Target, an AMED_5909 family protein from Allokutzneria: MRVTTWSQAMGVRTLRDAHEAVRQLRPAPDAPLRDWRDFHERSAAVYTQVADVDRGHHHEALYWVNRDTERAHDFAQLIDRAIRGPR

Starting binder, an antibody Fv: VH: QVQLLESGGKLVKPGGSLRLSCAASGFTISTSKMIWIRQAPGKGLEWISYIGYVNGQKIYADSLMGRFTISRDNAKNSLYLQMNSLRTEDTAVYYCARVGVKPPNPSDLDEDYLHWGQGTLVTVSS VL: DIVMTQSPLSLPVTPGEPASISCRSSQSLEDPHGLQFLEWYLQKPGQSPQLLIYLASIRDSGVPDRFSGSGSGTDFTLKISRVEAEDAGVYYCMQDIFFPWTFGGGTKVEIK

Folding the sequences together gives this model.
Amino acid sequence: MRVTTWSQAMGVRTLRDAHEAVRQLRPAPDAPLRDWRDFHERSAAVYTQVADVDRGHHHEALYWVNRDTERAHDFAQLIDRAIRGPR
Amino acid sequence: QVQLLESGGKLVKPGGSLRLSCAASGFTISTSKMIWIRQAPGKGLEWISYIGYVNGQKIYADSLMGRFTISRDNAKNSLYLQMNSLRTEDTAVYYCARVGVKPPNPSDLDEDYLHWGQGTLVTVSS
Amino acid sequence: DIVMTQSPLSLPVTPGEPASISCRSSQSLEDPHGLQFLEWYLQKPGQSPQLLIYLASIRDSGVPDRFSGSGSGTDFTLKISRVEAEDAGVYYCMQDIFFPWTFGGGTKVEIK
Repeated sequence: MRVTTWSQAMGVRTLRDAHEAVRQLRPAPDAPLRDWRDFHERSAAVYTQVADVDRGHHHEALYWVNRDTERAHDFAQLIDRAIRGPR
Repeated sequence: QVQLLESGGKLVKPGGSLRLSCAASGFTISTSKMIWIRQAPGKGLEWISYIGYVNGQKIYADSLMGRFTISRDNAKNSLYLQMNSLRTEDTAVYYCARVGVKPPNPSDLDEDYLHWGQGTLVTVSS
Repeated sequence: DIVMTQSPLSLPVTPGEPASISCRSSQSLEDPHGLQFLEWYLQKPGQSPQLLIYLASIRDSGVPDRFSGSGSGTDFTLKISRVEAEDAGVYYCMQDIFFPWTFGGGTKVEIK
């Protein structure tokens, strides 16, 4: 399965396909922090949708929702620090 | 800058209860992922509990058998571990730690991935 | 639970010589994004553990270049290119991909 857009990723219906789709949309290692924040936000949305439709993997999908949501918030804090400087 | 200070460790009899405290400075505990780790004398490290900040999730090692509760008081910028039904095998130094994040490409703004306190000794003995 | 197996358990090293520590996991430590959630810590005598390497291969700030991490999936290695006296202590690997987070049993590095 090839995925090049988040719209395509939001259409997956299994945890396995979510993992494959999100991996294909990962930013380059040197991408700006904003790209990493956005990646985790959108990845959390994919797993949120999969948690509803792949009911046999509901608990596992929610694990990745929580992990991605926390990482998105972590990156948002790093971005705020980079703009405002150390407090 | 970031500092964590555990307190409350003492000698307790088996079956007793004890609350450990972890005072945080240099960061806001309400927006941090926090953990407890313990180390029995002469032994290795054991993760025992986690508390997240986005939805407040709490996770515990199965070995604790539901006897411990992690919590925080945002007003006091402090993390707690309530330990009940203590057993001799719970004898250990207890560390609190802040779990940070490091991007795959490190930024100019660097923070510790895992910052540890100094530890507090809990001894469970008759 | 992911079992983390370190070898060797004890590693006497002559100052200036290389050292290598192995960590193997019972399950892959690769997350769905392709990152390896394996960390290396050093606990010096009488101290709290300190981070050396995160994401399997990235040195933490202030860690000397003589420390390097490598590996992926289930097999990971920490190398010290030239051991110094201050490197003595117990080295632990840890995984933080799945709860419960688990540590290896430790490798005690002694300077001979």

The site is mostly helical. It mixes aromatic residues (W36, Y63, W64, F75) with arginines (R23, R26, R67, R71, R81) and acids (D68, E70, D74). Binder residues are marked heavy or light, unmarked residues are the target's, and numbering is sequential along each chain. Every structure and effect here comes from a computational prediction, not a measurement. Each step edits the reference, the best design so far.

Step 1 is light D96→E in CDR-L3, where the aspartate has a backbone hydrogen bond with target R67. Set against the reference, the variant's predicted affinity comes out ahead, and the edit is kept. The glutamate makes the same bond, while heavy D112 gains a salt bridge to R81. The local contacts do not explain the gain.

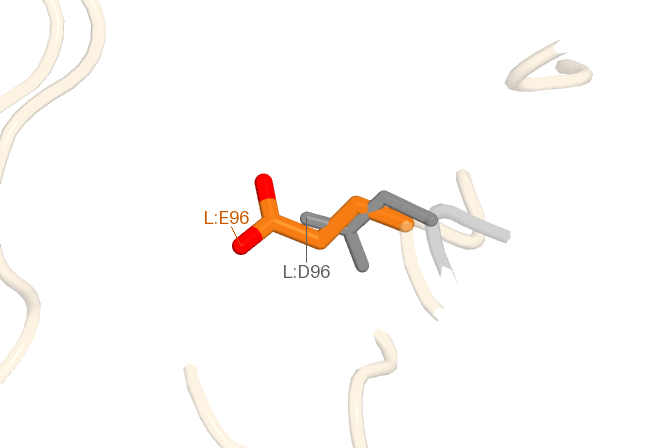
Light D96→E, with the old side chain gray and the new one orange; target residues, blue in close-ups, are too distant to be drawn here. Dashes in these pictures mark polar contacts in a single prediction; the discussion ignores those that don't recur across predictions.

Step 2 is heavy V101→W + light E30→Y. The CDR-H3 valine rests against target D74 and L78, and the CDR-L1 glutamate pairs with R23. The takeaway is that predicted binding deteriorates, so the reference stays. The tryptophan touches R71, D74 and F75, the tyrosine finds no lasting partner, and heavy P104 loses P29 and F75. Crowding of CDR-H3 or loss of the R23 salt bridge could each be responsible.

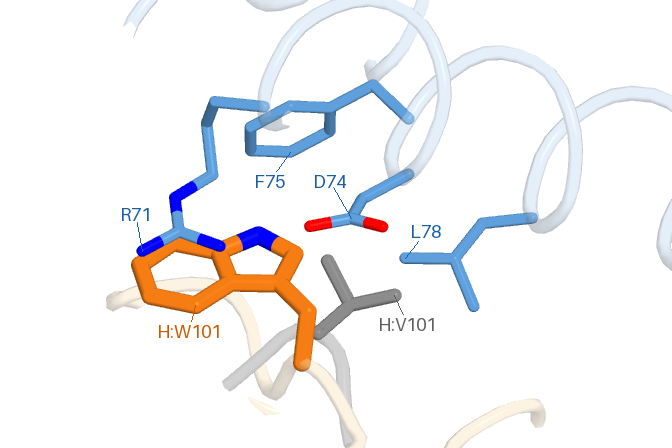
Heavy V101→W with target R71, D74, F75 and L78.

Step 3 is heavy V54→Q in CDR-H2, where the valine touches target E70 and H73. Modelled binding remains comparable, and the edit is dropped. The glutamine makes no consistent contact, which suggests that the valine's packing contributes little.

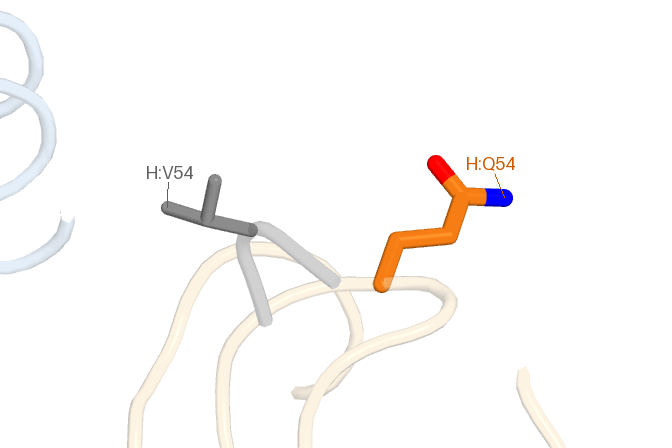
Heavy V54→Q, with the old binder laid onto the new pose and no target residue near enough to draw.

Step 4 is heavy Y50→R in CDR-H2, replacing a hydrogen-bond partner of target E70. Introducing it leaves predicted affinity about unchanged, and the tyrosine stays. The arginine forms a salt bridge with E70, but the cost of taking both charges out of water may cancel the added attraction.

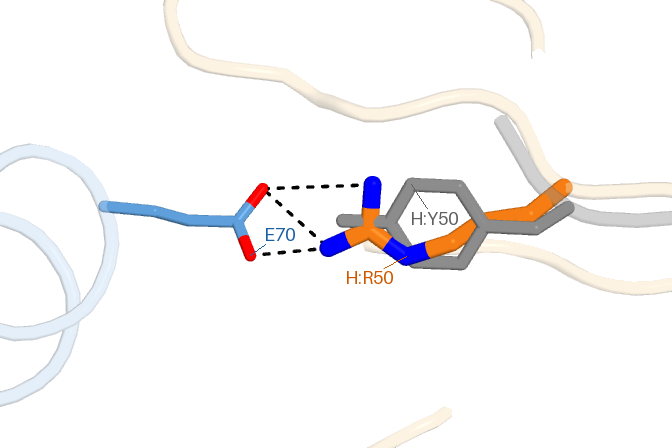
Heavy Y50→R with target E70.

Step 5 is heavy V101→K, at the CDR-H3 contact with target D74 and L78. The edit severely compromises predicted affinity and is discarded. The variant cannot be placed reliably on the target, so its contacts are unknown. A long, positive side chain probably fits poorly beside L78 and R71, even with acidic D74 nearby.

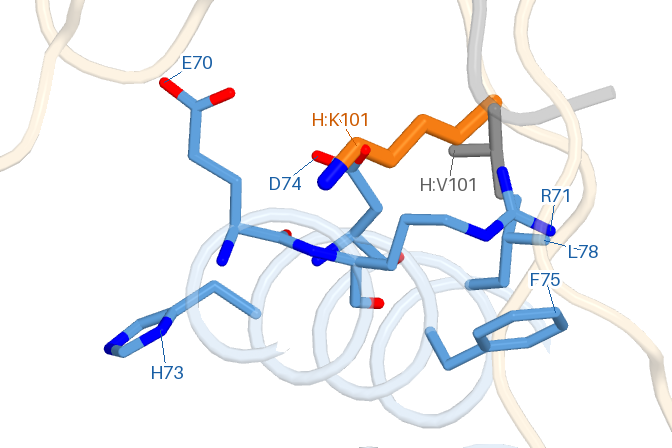
Heavy V101→K laid onto the earlier design's pose, with target E70, R71, H73, D74, F75 and L78.

Step 6 changes CDR-H3 by heavy P104→R, where the proline lies against target P29, W36 and F75. What follows for computed binding is impairment, and the reference stands. The arginine keeps P29 and W36, loses F75 and approaches R26. Charge repulsion and a poorer fit to this nonpolar patch are the likely costs.

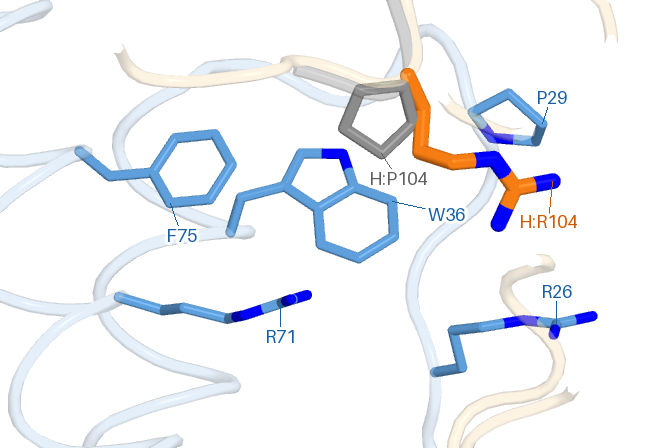
Heavy P104→R with target R26, P29, W36, R71 and F75.

Step 7 is light L35→F + light F37→E in CDR-L1. The leucine only grazes target R26, and the phenylalanine just reaches R67 and R71. In predicted affinity this variant comes out ahead and becomes the reference. Light F35 lies against R26 and W36, and light E37 forms salt bridges with R67 and R71. Light D31 also pairs with R67, while heavy D112 loses R81. A broad ring plausibly suits the flat arginine and tryptophan surfaces, and an acid suits the basic patch, but neither edit can be credited alone.

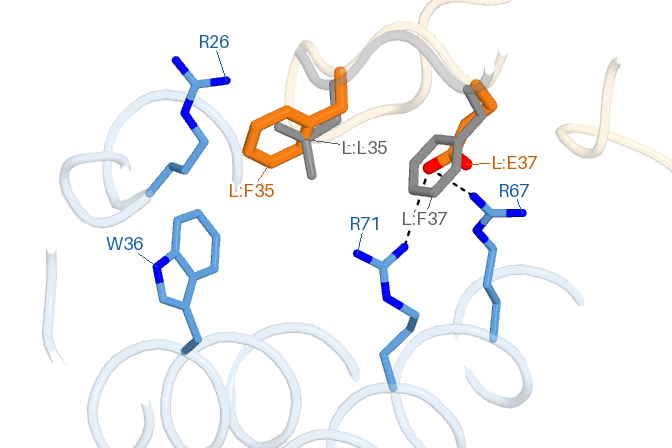
Light L35→F + light F37→E with target R26, W36, R67 and R71.

Step 8 is heavy L109→V, at a CDR-H3 position with no persistent target contact in the current reference. The takeaway here is that modelled binding holds steady, and the leucine stays. The valine finds no partner either. Backbone hydrogen bonds from light D31 and light P32 to R23 disappear at no evident cost.

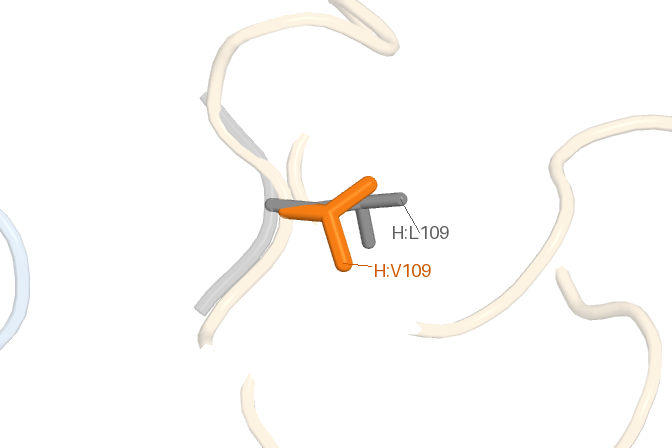
Heavy L109→V, with no target residue close enough to draw.

Step 9 is light F98→Y in CDR-L3, where the ring sits against target Y63 and W64. Predicted binding remains comparable, so the edit is not kept. The tyrosine touches the same residues, suggesting that the ring does the work and the hydroxyl adds little.

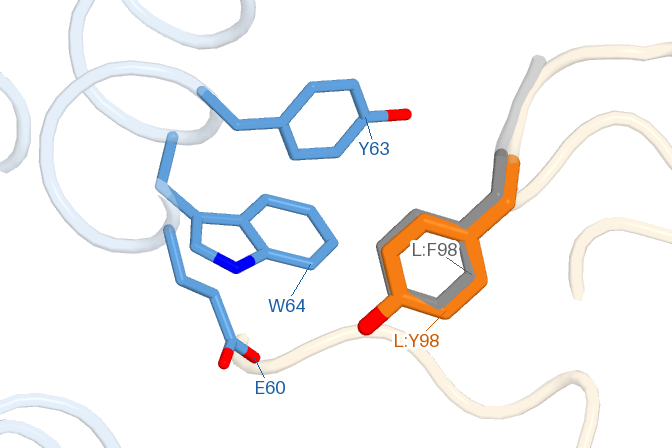
Light F98→Y with target E60, Y63 and W64.

Step 10 is light L29→V + light P32→Q in CDR-L1. The leucine has no stable target contact, while the proline touches H19 and W64 and has a backbone hydrogen bond with R23. Introducing the pair increases predicted affinity, and both are carried forward. Light V29 still has no regular partner. Light Q32 lies against Y47 and W64 and hydrogen-bonds to D68 and the W64 backbone, and neighboring light H33 gains a bond to S43. This polar network is a plausible source of the gain, though the valine may help by shaping the loop.

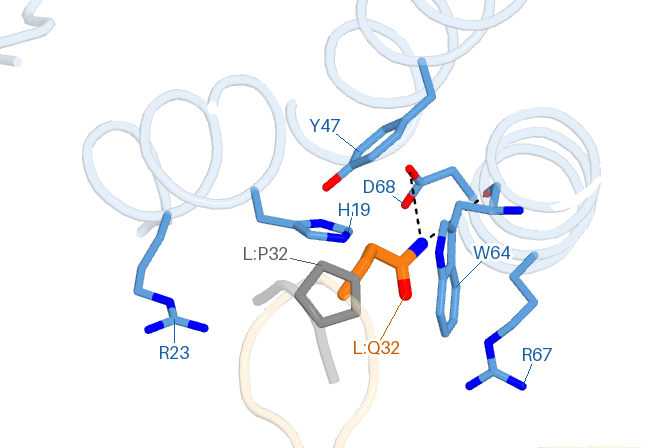
Light P32→Q with target H19, R23, Y47, W64, R67 and D68.

Step 11 is heavy V54→I + heavy D108→E. The valine touches target E70 and H73, and the CDR-H3 aspartate touches L33. These edits spare predicted affinity without raising it and are set aside. Both longer side chains keep the same partners, so the extra carbon apparently offers little.

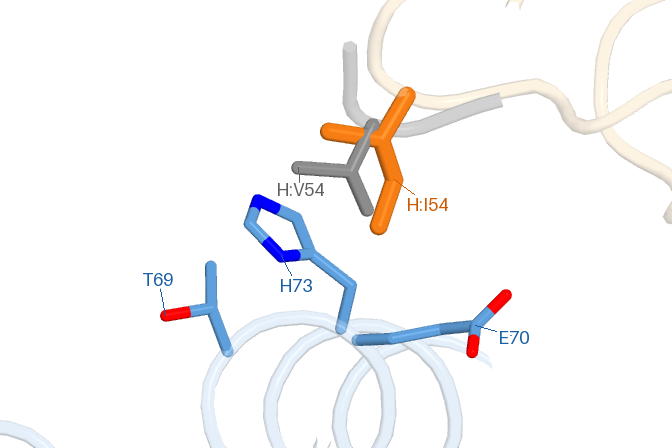
Heavy V54→I with target T69, E70 and H73.

Step 12 changes the binder by heavy Y50→R + heavy P103→L. The tyrosine hydrogen-bonds to target E70, and the CDR-H3 proline rests on L78. No net effect on computed binding follows, and the reference stays. The arginine again pairs with E70, while the leucine only brushes L33, F75 and L78, probably too loosely to add useful packing.

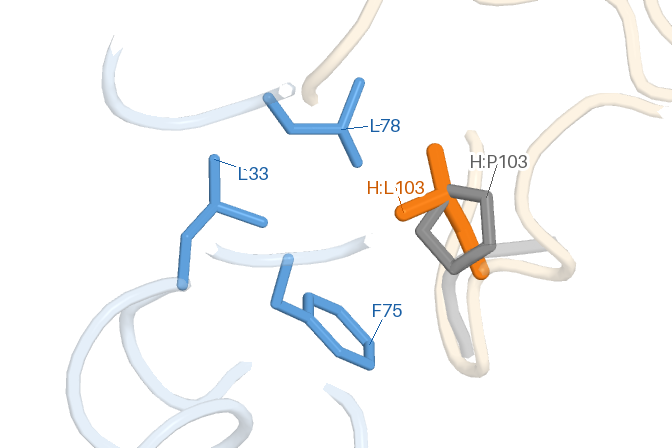
Heavy P103→L with target L33, F75 and L78.

Step 13 is heavy V54→T + heavy D108→L, again replacing the valine beside target E70 and H73 and the aspartate beside L33. Set against the reference, predicted affinity comes out even, and neither edit is kept. The threonine trades packing for a hydrogen bond to E70, and the leucine still touches L33. Both positions seem tolerant of a change in polarity.

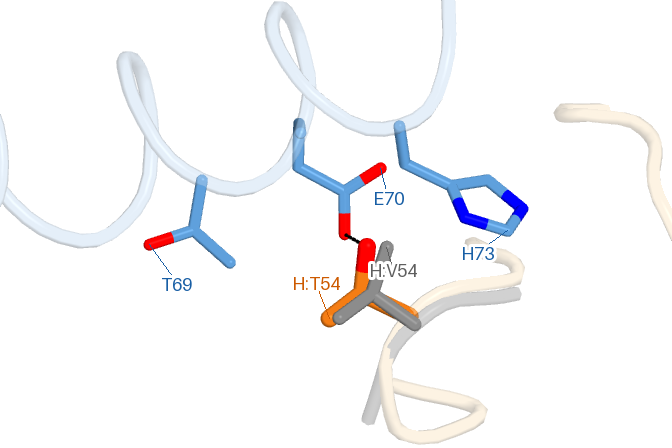
Heavy V54→T with target T69, E70 and H73.

Step 14 is heavy P104→L + light E96→D. The proline contacts target P29, W36 and F75, and the glutamate has the backbone bond with R67. The takeaway is that predicted binding holds steady, leaving the reference in place. The leucine keeps P29 and W36, and the aspartate keeps the bond. Leucine loses F75 just as arginine does in step 6, which points toward charge as the trouble there. Undoing step 1 shows no cost in this background, although the paired edits could offset each other.

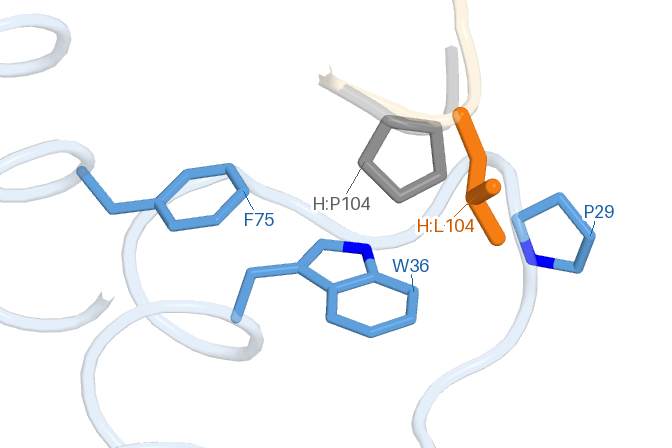
Heavy P104→L with target P29, W36 and F75.

Step 15 is heavy Y53→L in CDR-H2. The tyrosine touches target H73 and Q77 and hydrogen-bonds to the D74 side chain and the backbone of H73 and D74. Modelled binding remains comparable, and the tyrosine is retained. The leucine keeps only the contact with H73, so the lost hydrogen bonds may be worth little more than bonds to water.

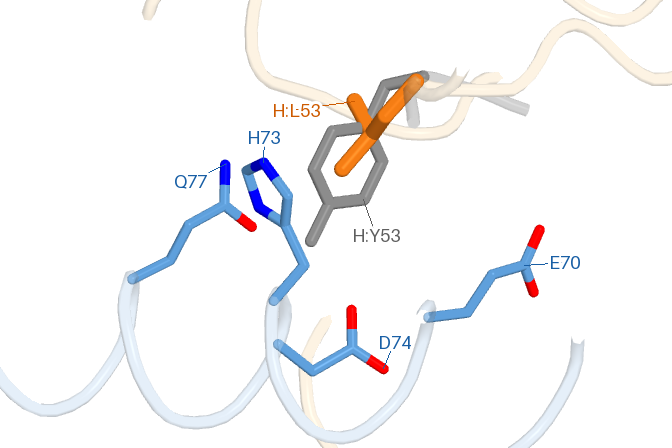
Heavy Y53→L with target E70, H73, D74 and Q77.

The best design is the reference from step 10, carrying light L29→V + light P32→Q + light L35→F + light F37→E + light D96→E, with the heavy chain unchanged. It is predicted to bind far better than the start, through a confidently modelled interface.

Final binder: VH: QVQLLESGGKLVKPGGSLRLSCAASGFTISTSKMIWIRQAPGKGLEWISYIGYVNGQKIYADSLMGRFTISRDNAKNSLYLQMNSLRTEDTAVYYCARVGVKPPNPSDLDEDYLHWGQGTLVTVSS VL: DIVMTQSPLSLPVTPGEPASISCRSSQSVEDQHGFQELEWYLQKPGQSPQLLIYLASIRDSGVPDRFSGSGSGTDFTLKISRVEAEDAGVYYCMQEIFFPWTFGGGTKVEIK

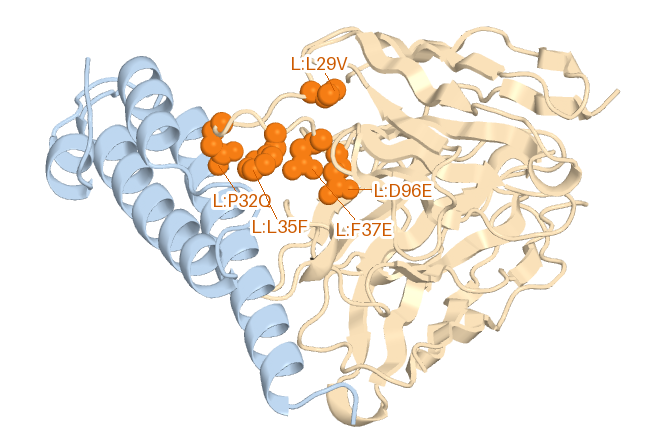
The whole final complex, with the target pale blue, the binder pale orange and side chains that differ from the start as orange spheres.

The predictions favor a CDR-L1 that matches the target's mix of charges and rings. That means acids at light 30, 31 and 37 facing R23, R67 and R71, an aromatic at light 35 against R26 and W36, and glutamine at light 32 joining light H33 in bonding to D68. The gains in this loop come from paired edits, so individual shares are uncertain. In CDR-L3, either phenylalanine or tyrosine at light 98 covers Y63 and W64, and the case for glutamate at light 96 may depend on context.

On the heavy chain, the predictions favor keeping a compact nonpolar residue at heavy 101 and an uncharged one at heavy 104, with heavy K33 paired to D74 and CDR-H3 acids to R81. Heavy 50, 53, 54, 103, 108 and 109 accept the substitutions tried without predicted gain. The changes to avoid are positive charge at heavy 104 and especially heavy 101, and bulk at heavy 101 combined with loss of the acid at light 30.